# Reshaping a minibinder against an archaeal riboflavin kinase

The target was riboflavin kinase from an unclassified Candidatus Bathyarchaeota archaeon, an enzyme that converts riboflavin to flavin mononucleotide. The site combined hydrophobic side chains on strands and loops with a short helical stretch and several charged residues.

Target sequence: MREELRTNLLVVRGKVFTGSGEGGKFVRLLWFRRQVKEKLNFDPYPGTLNLFLEDEDAQSLMDLYGEGLGFKIKPKDGFCSGRLYRALIADAVHGAVIKPCIPNYPRNILEIIAPVHLRSFINLRDGDVVEVKIWFR

The starting binder, 89 residues long: SKEALKMRKEAIAHQLLSGLFGGGYKGLKKSKKGAKLLKEAQKIIEKLESIPPEEIEKRRKEIEELKKEAEKVHKKLKKEIDKLMKEEE

Predicted starting complex, target first:
């Protein structure tokens, strides 16, 4: 029973939006990039794609985030940890969801890293709805 | 619209917190100034979260005022995070 939860696939849909421009800075850090390469075997484009989720999808994610699944990112001393979950974006690009371990982090926002600039690679604009398949294992 | 305002609430929280991952959350907590700014950011987020979904439209002005407060706090947080990240280079 619990073993099925550890390999659950969740499909969510989100609306592309532009954040503050600060969300991608951590993807440039060498300690972060190395761990993505080691754990997920890709070099991330230095930026994130941000999606706004409806409450139902946000709740489903919150339930699964609490299971201790995914790959833990251990930052350098003094920095915050987070978790990575393998993802397929728009049935086209393999990447990951990043969940920061920060109190009160917005639950309706999904942050995505990938080896390409997703907006240009699959022609995404603000307001477009994107499907993301996420593996919790 | 109601959905647009809901997205605005989440975007304010994201603006305040997204730069902290990897760059400074725990480092900010170590200093008195950083800890104060984080507390201010969390209070803004708590106020936004306290607005019931059915009241979002009628409390639009409150959300816009919180957005202005969040922009001020964000600028201060960004300066402190940039200092911490510069030390890591």
């Amino acid at each position: 029973m619990r073993e099925e939860l550890r390999t659950n696939l969740l499909v969510v849909r989100g609306k592309v939006f532009t954040g503050s421009g600060e969300g991608g800075k951590f993807v440039r850090l060498l300690w972060f990039r190395r761990q993505v390469k080691e754990k997920l075997n890709f070099d991330p484009y230095p930026g994130t794609l941000n999606l706004f989720l409806e409450d139902e999808d946000a709740q489903s994610l919150m339930d699964l985030y609490g299971e201790g699944l995914g790959f833990k990112i251990k930052p350098k001393d003094g920095f915050c940890s987070g978790r990575l979950y393998r993802a397929l974006i728009a049935d086209a690009v393999h990447g990951a969801v990043i969940k920061p371990c920060i109190p009160n982090y917005p639950r309706n926002i999904l942050e995505i890293i990938a080896p390409v600039h997703l907006r240009s690679f699959i022609n995404l604009r603000d307001g477009d709805v994107v499907e993301v398949k996420i593996w919790f294992r | 619209s109601k959905e647009a305002l809901k997205m605005r609430k989440e975007a304010i929280a994201h603006q305040l917190l997204s730069g902290l991952f990897g760059g400074g959350y725990k480092g900010l907590k170590k200093s008195k100034k950083g800890a104060k700014l984080l507390k201010e950011a969390q209070k803004i987020i708590e106020k936004l979260e306290s607005i019931p979904p059915e009241e979002i439209e009628k409390r639009r002005k409150e959300i816009e005022e919180l957005k202005k407060e969040a922009e001020k706090v964000h600028k201060k947080l960004k300066k402190e995070i940039d200092k911490l990240m510069k030390e890591e280079e």

Nothing was measured in the laboratory, and all structures and outcomes here were computed. Each mutant was made from the best design so far and compared with it. Swaps were always in the binder, and target residues are identified as such.

## 1. G27H and K78R

With G27H and K78R, predicted affinity rose. K78, in the fourth helix, had rested against target E22, whereas arginine formed a salt bridge with it and lay against target K25. Arginine's broad guanidinium group suits a carboxylate, although neither swap was tested alone. H27 still touched target G78, but the backbone hydrogen bond to that residue passed to binder K26. Binder S18 and H74 gained hydrogen bonds to target S20 and E22, respectively, while binder D82 and E88 lost their salt bridges. Both swaps were kept.

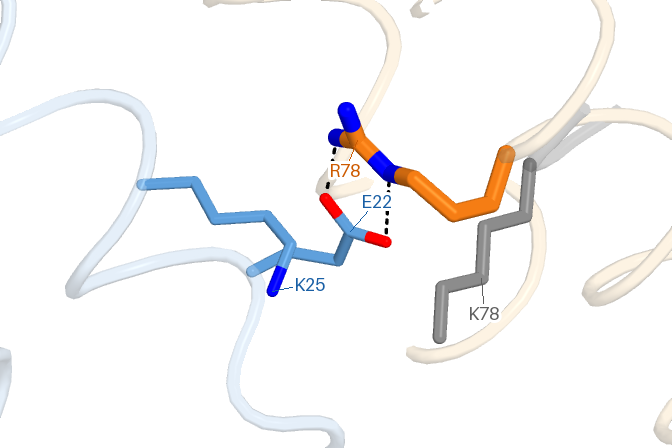
K78R beside target E22 and K25, with the old side chain gray, the new one orange and target residues blue. Each close-up shows one of several predicted models, with close polar atoms joined by dashes; the text counts only contacts that most of the models share.

## 2. L17A and L20M

Combining L17A with L20M made predicted affinity fall sharply. In the first helix, L17 had lain against target N104 and Y105, and L20 against target I102. The mutant could not be placed reliably, leaving its contacts unknown. Shortening one leucine and making the other more flexible may have loosened the hold on this loop.

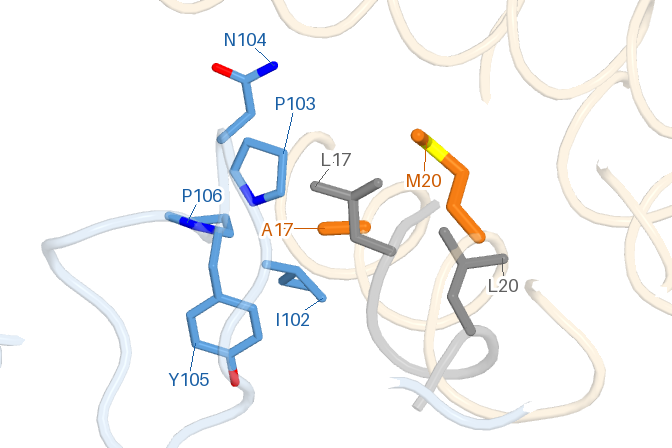
L17A and L20M beside the target loop from I102 to P106.

## 3. E10R, S18A and M85E

Predicted affinity fell steeply with E10R, S18A and M85E. E10 had fitted against target F52, N108 and I109, hydrogen bonding to the N108 backbone. Binder S18 had bonded to target S20, and binder M85 had covered target F79. No dependable binding arrangement emerged. The reversed charge, the missing hydroxyl and a carboxylate facing an aromatic ring were all plausible causes.

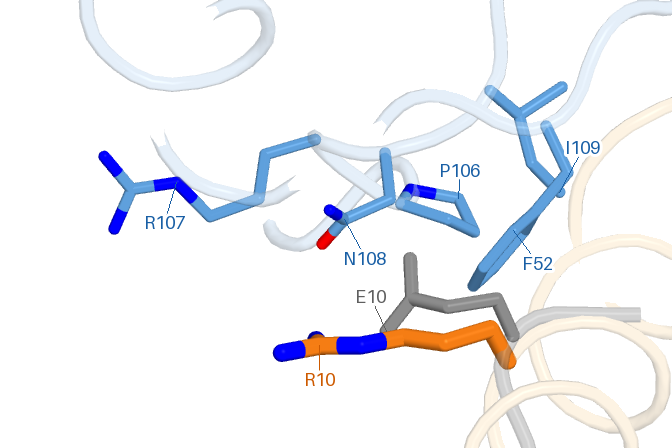
E10R with target F52, N108 and I109.

## 4. E10F and K26E

The swaps E10F and K26E brought a large fall in predicted affinity, and the binder's placement became uncertain. A phenylalanine side chain could not reproduce glutamate's hydrogen bond to target N108 and may have been too bulky. Binder K26 had bonded to target G78 through its backbone, so that bond offered no direct reason for a charge reversal to matter.

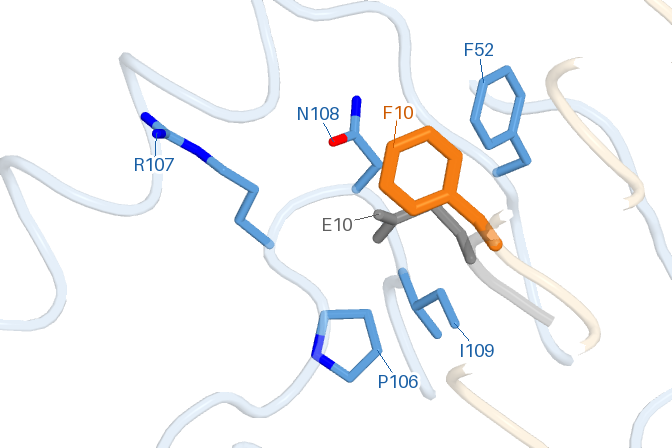
E10F with target F52 and the loop around N108.

## 5. S18I and L20S

For S18I with L20S, predicted affinity dropped far below that of the best design so far. The swaps removed the hydroxyl that had bonded to target S20 and the leucine that had covered target I102. Each partner probably lost a chemical match, though no trustworthy complex was available to show this.

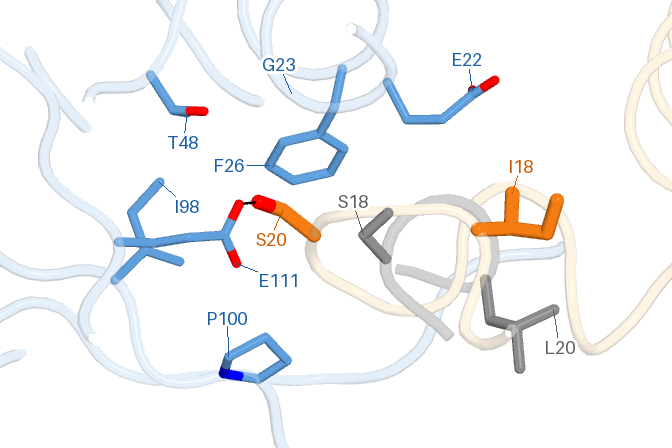
S18I and L20S with target E22, F26, I98 and P100.

## 6. H14R and Q15Y

When H14R and Q15Y were introduced, predicted affinity fell greatly. H14 had nestled among target Y105, P106, I109 and E111, hydrogen bonding to the last, while binder Q15 had touched target S20. The mutant had no reliable position on the target. Arginine can pair with glutamate, but it may have been too long for the histidine's niche, or the tyrosine too large.

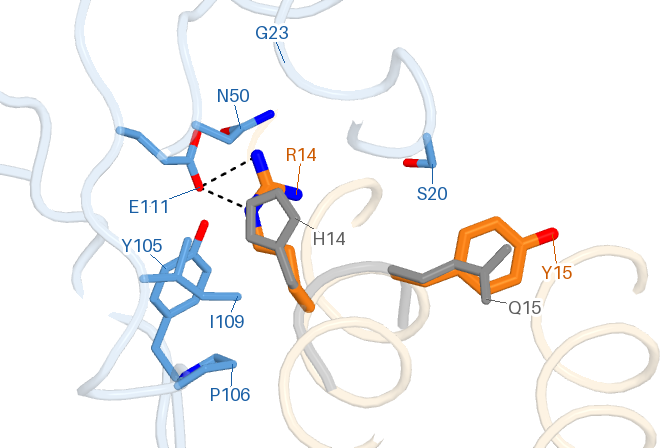
H14R and Q15Y with target S20, Y105, I109 and E111.

## 7. E10V and R78Y

E10V and R78Y together lowered predicted affinity substantially. Valine still met target F52, N108 and I109 but made no hydrogen bond, and tyrosine leaned on target E22 without a salt bridge. Binder H14 also lost its close fit against target Y105, P106 and E111. Simple contact apparently could not replace the polar interactions.

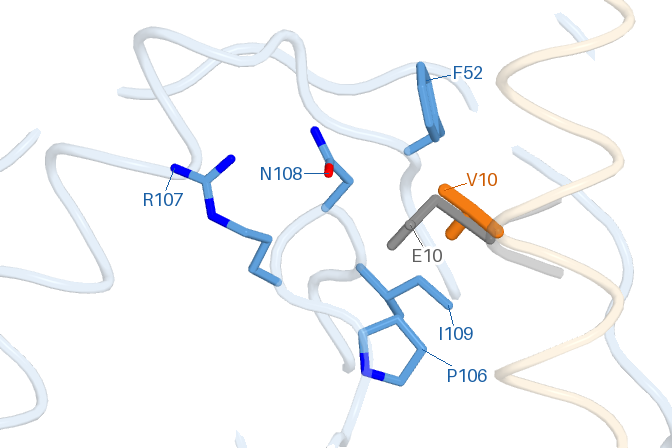
E10V beside target F52, N108 and I109.

## 8. M7E and L84I

Predicted affinity rose with M7E and L84I. Methionine had rested against target K15 and F52. Glutamate kept the F52 contact and formed a salt bridge with K15, a likely source of the gain because binder position 84 had no consistent target contact before or after. The rise came even though binder E10 lost its hydrogen bond to target N108 and binder H14 its contact with target P106. Both swaps were carried forward.

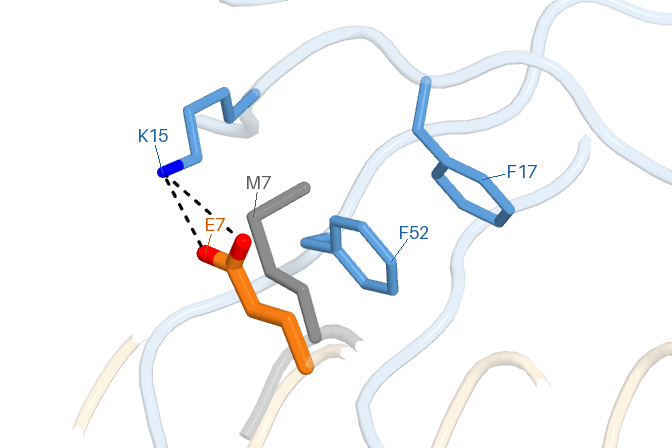
M7E with target K15, F17 and F52.

## 9. E7D and H74N

Making E7D and H74N caused predicted affinity to fall sharply. Aspartate, though shorter, preserved both the salt bridge to target K15 and the contact with target F52. Asparagine did not maintain histidine's hydrogen bond to target E22, and binder H14 lost its bond and packing with target E111. These losses offered a likelier explanation, although the shorter acid could have contributed by shifting the helix.

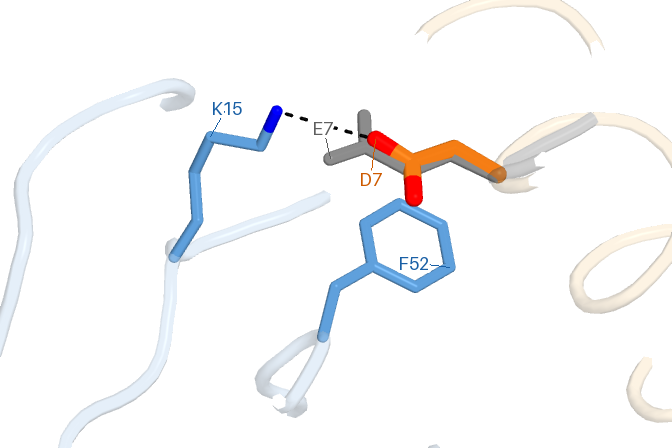
E7D beside target K15 and F52.

## 10. F21G and R78K

The pair F21G and R78K sent predicted affinity steeply down. F21 had occupied a largely hydrophobic patch formed by target F26, F32, S81, I98 and P100, a region that glycine only grazed. Lysine touched target E22 without arginine's salt bridge. Both the vacated space and the lost charge pair probably mattered.

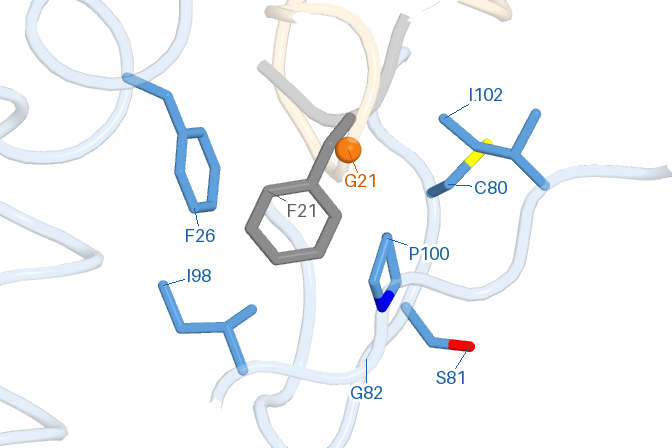
F21G with target F26, C80, I98 and P100.

## 11. E7I and E10R

With E7I and E10R, predicted affinity fell a long way, and no credible complex was obtained. Isoleucine removed the charge that had paired with target K15. Arginine replaced a glutamate lying against target N108 and I109. Losing both acids may have left this end of the helix too positive for a surface bearing target K15 and R107.

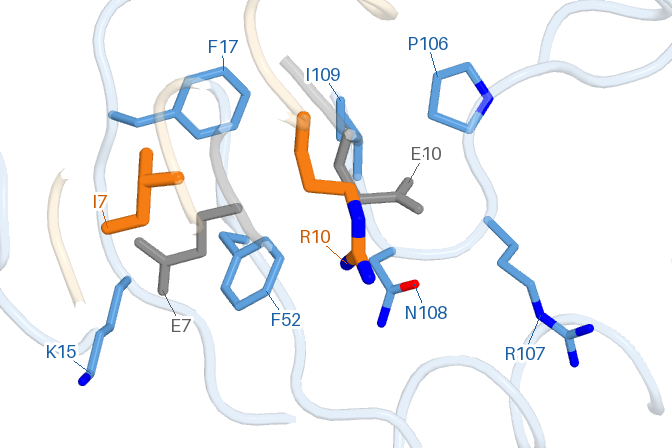
E7I and E10R with target K15, F52, R107 and N108.

## 12. Q15M, F21M and E55D

Q15M, F21M and E55D together raised predicted affinity. M21 retained contact with target F26 and P100, as suits a flexible hydrophobic side chain, but gave up target F32, S81 and I98. Binder M15 only brushed target S20, where glutamine had sat more closely, and binder position 55 had no lasting target contact in either form. The contacts did not explain the gain. All three swaps were retained.

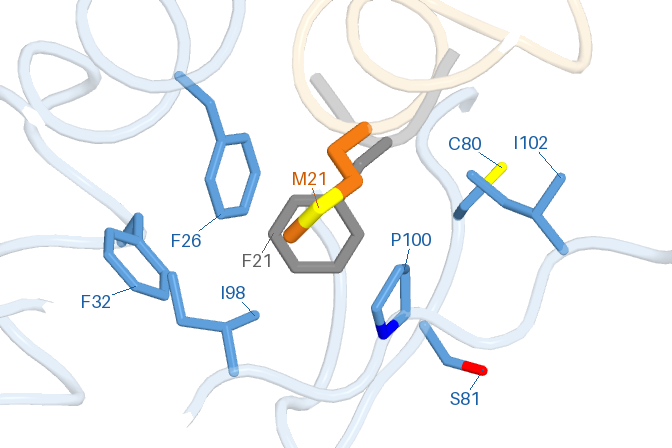
F21M with target F26, F32, I98 and P100.

## 13. E10L and L17A

After E10L and L17A, predicted affinity was far lower. Leucine kept target F52 and N108 but lost target I109. Alanine reached only target Y105, whereas binder L17 had also spanned target I102 and N104. Binder A11 and H14 lost packing as well, suggesting a poorer fit along the first helix.

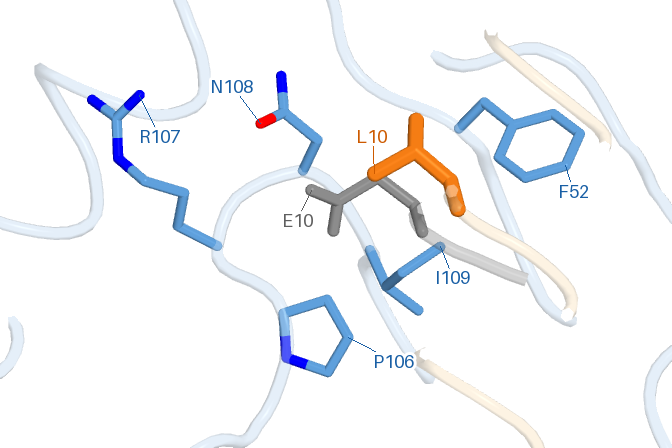
E10L beside target F52, N108 and I109.

## 14. E7M, A13M and R78Y

Predicted affinity fell heavily with E7M, A13M and R78Y. M7 lay against target F17 and F52, and binder Y78 against target E22, but the salt bridges at both positions disappeared, as did the hydrogen bond from binder H74. Despite its size, binder M13 only skimmed target P106, which alanine had met closely. The new nonpolar contacts seemingly could not repay these losses.

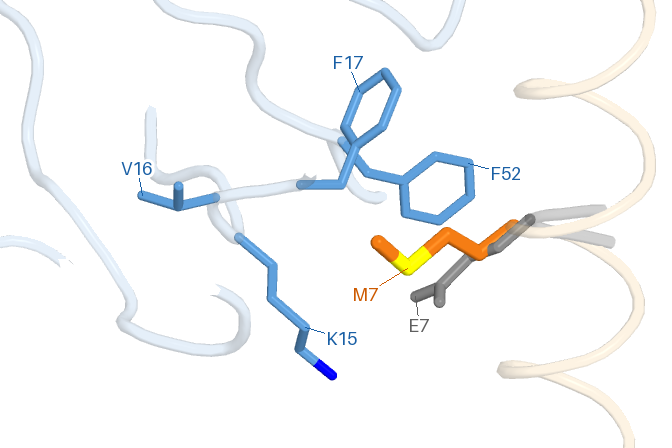
E7M with target K15, F17 and F52.

## 15. A13E, L20M and G22F

The mutant carrying A13E, L20M and G22F showed a steep fall in predicted affinity. Phenylalanine pressed against target F26 and I98, where glycine had contributed little, but binder M21 lost target F26, perhaps through competition for space. Binder E13 scarcely reached target P106, and binder M20 did not hold leucine's contact with target I102.

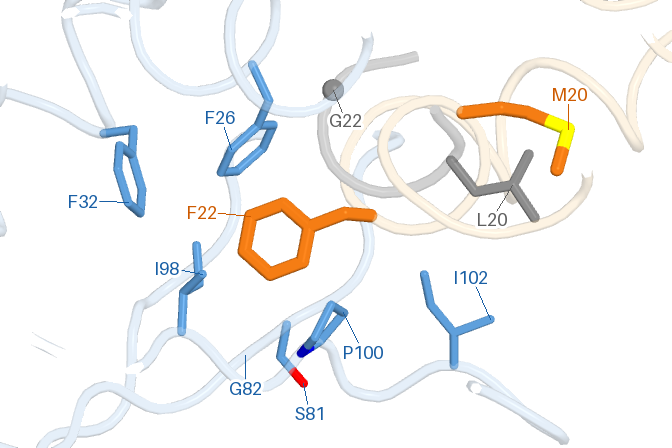
G22F and L20M with target F26, I98 and I102, the old binder superimposed on the new pose.

## 16. L17A and G22F

Pairing L17A with G22F greatly reduced predicted affinity. Alanine touched target Y105 and P106 but gave up target I102 and N104. The new phenylalanine met target E22, G23, F26 and E111, while binder H14 lost its packing against that same E111. The ring may have disturbed an existing fit, although the shortened leucine could also explain the fall.

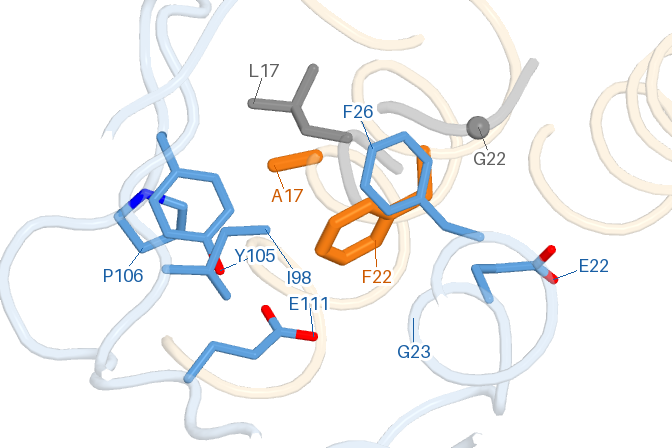
L17A and G22F with target F26, Y105, P106 and E111.

## The resulting design

Mutant 12 was the best overall, with predicted affinity far above that of the starting binder. It carried M7E, Q15M, F21M, G27H, E55D, K78R and L84I.

Final sequence: SKEALKERKEAIAHMLLSGLMGGGYKHLKKSKKGAKLLKEAQKIIEKLESIPPEDIEKRRKEIEELKKEAEKVHKKLRKEIDKIMKEEE

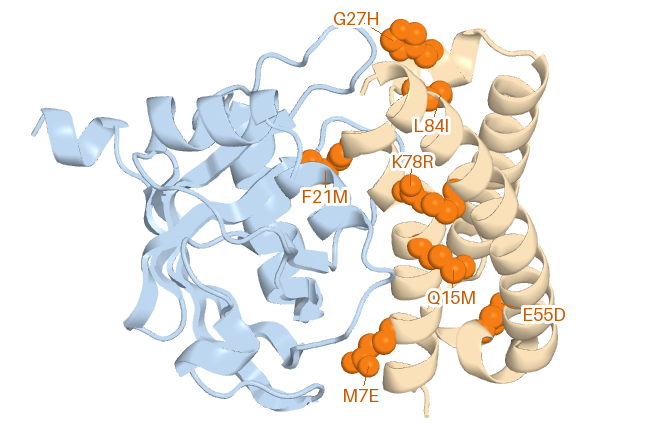
The final complex, with the target pale blue, the binder pale orange and side chains that differ from the start as orange spheres.

## What this target wants from a binder

Because swaps always came in groups, preferences at single positions remain inferences. Along the binder's first helix, the predictions favored glutamate at 7 to pair with target K15, glutamate at 10 against target F52, N108 and I109, and histidine at 14 bonded to target E111. They also favored a small alanine at 13 against target P106, leucines at 17 and 20 on the loop around target I102, and a sizeable hydrophobic residue at 21, such as methionine, against target F26 and P100.

Elsewhere, the favored design held target G78 through backbone hydrogen bonds from its second helix. Its fourth helix engaged target E22 through binder H74 and R78, and target F79 through binder M85.

The predictions disfavored combinations that replaced binder E10, H14, L17 or L20, removed the salt bridges at 7 or 78, emptied position 21, or added bulk at 13 or 22. Matching the target's charges while preserving the fit of the first helix was predicted to serve better than adding large side chains.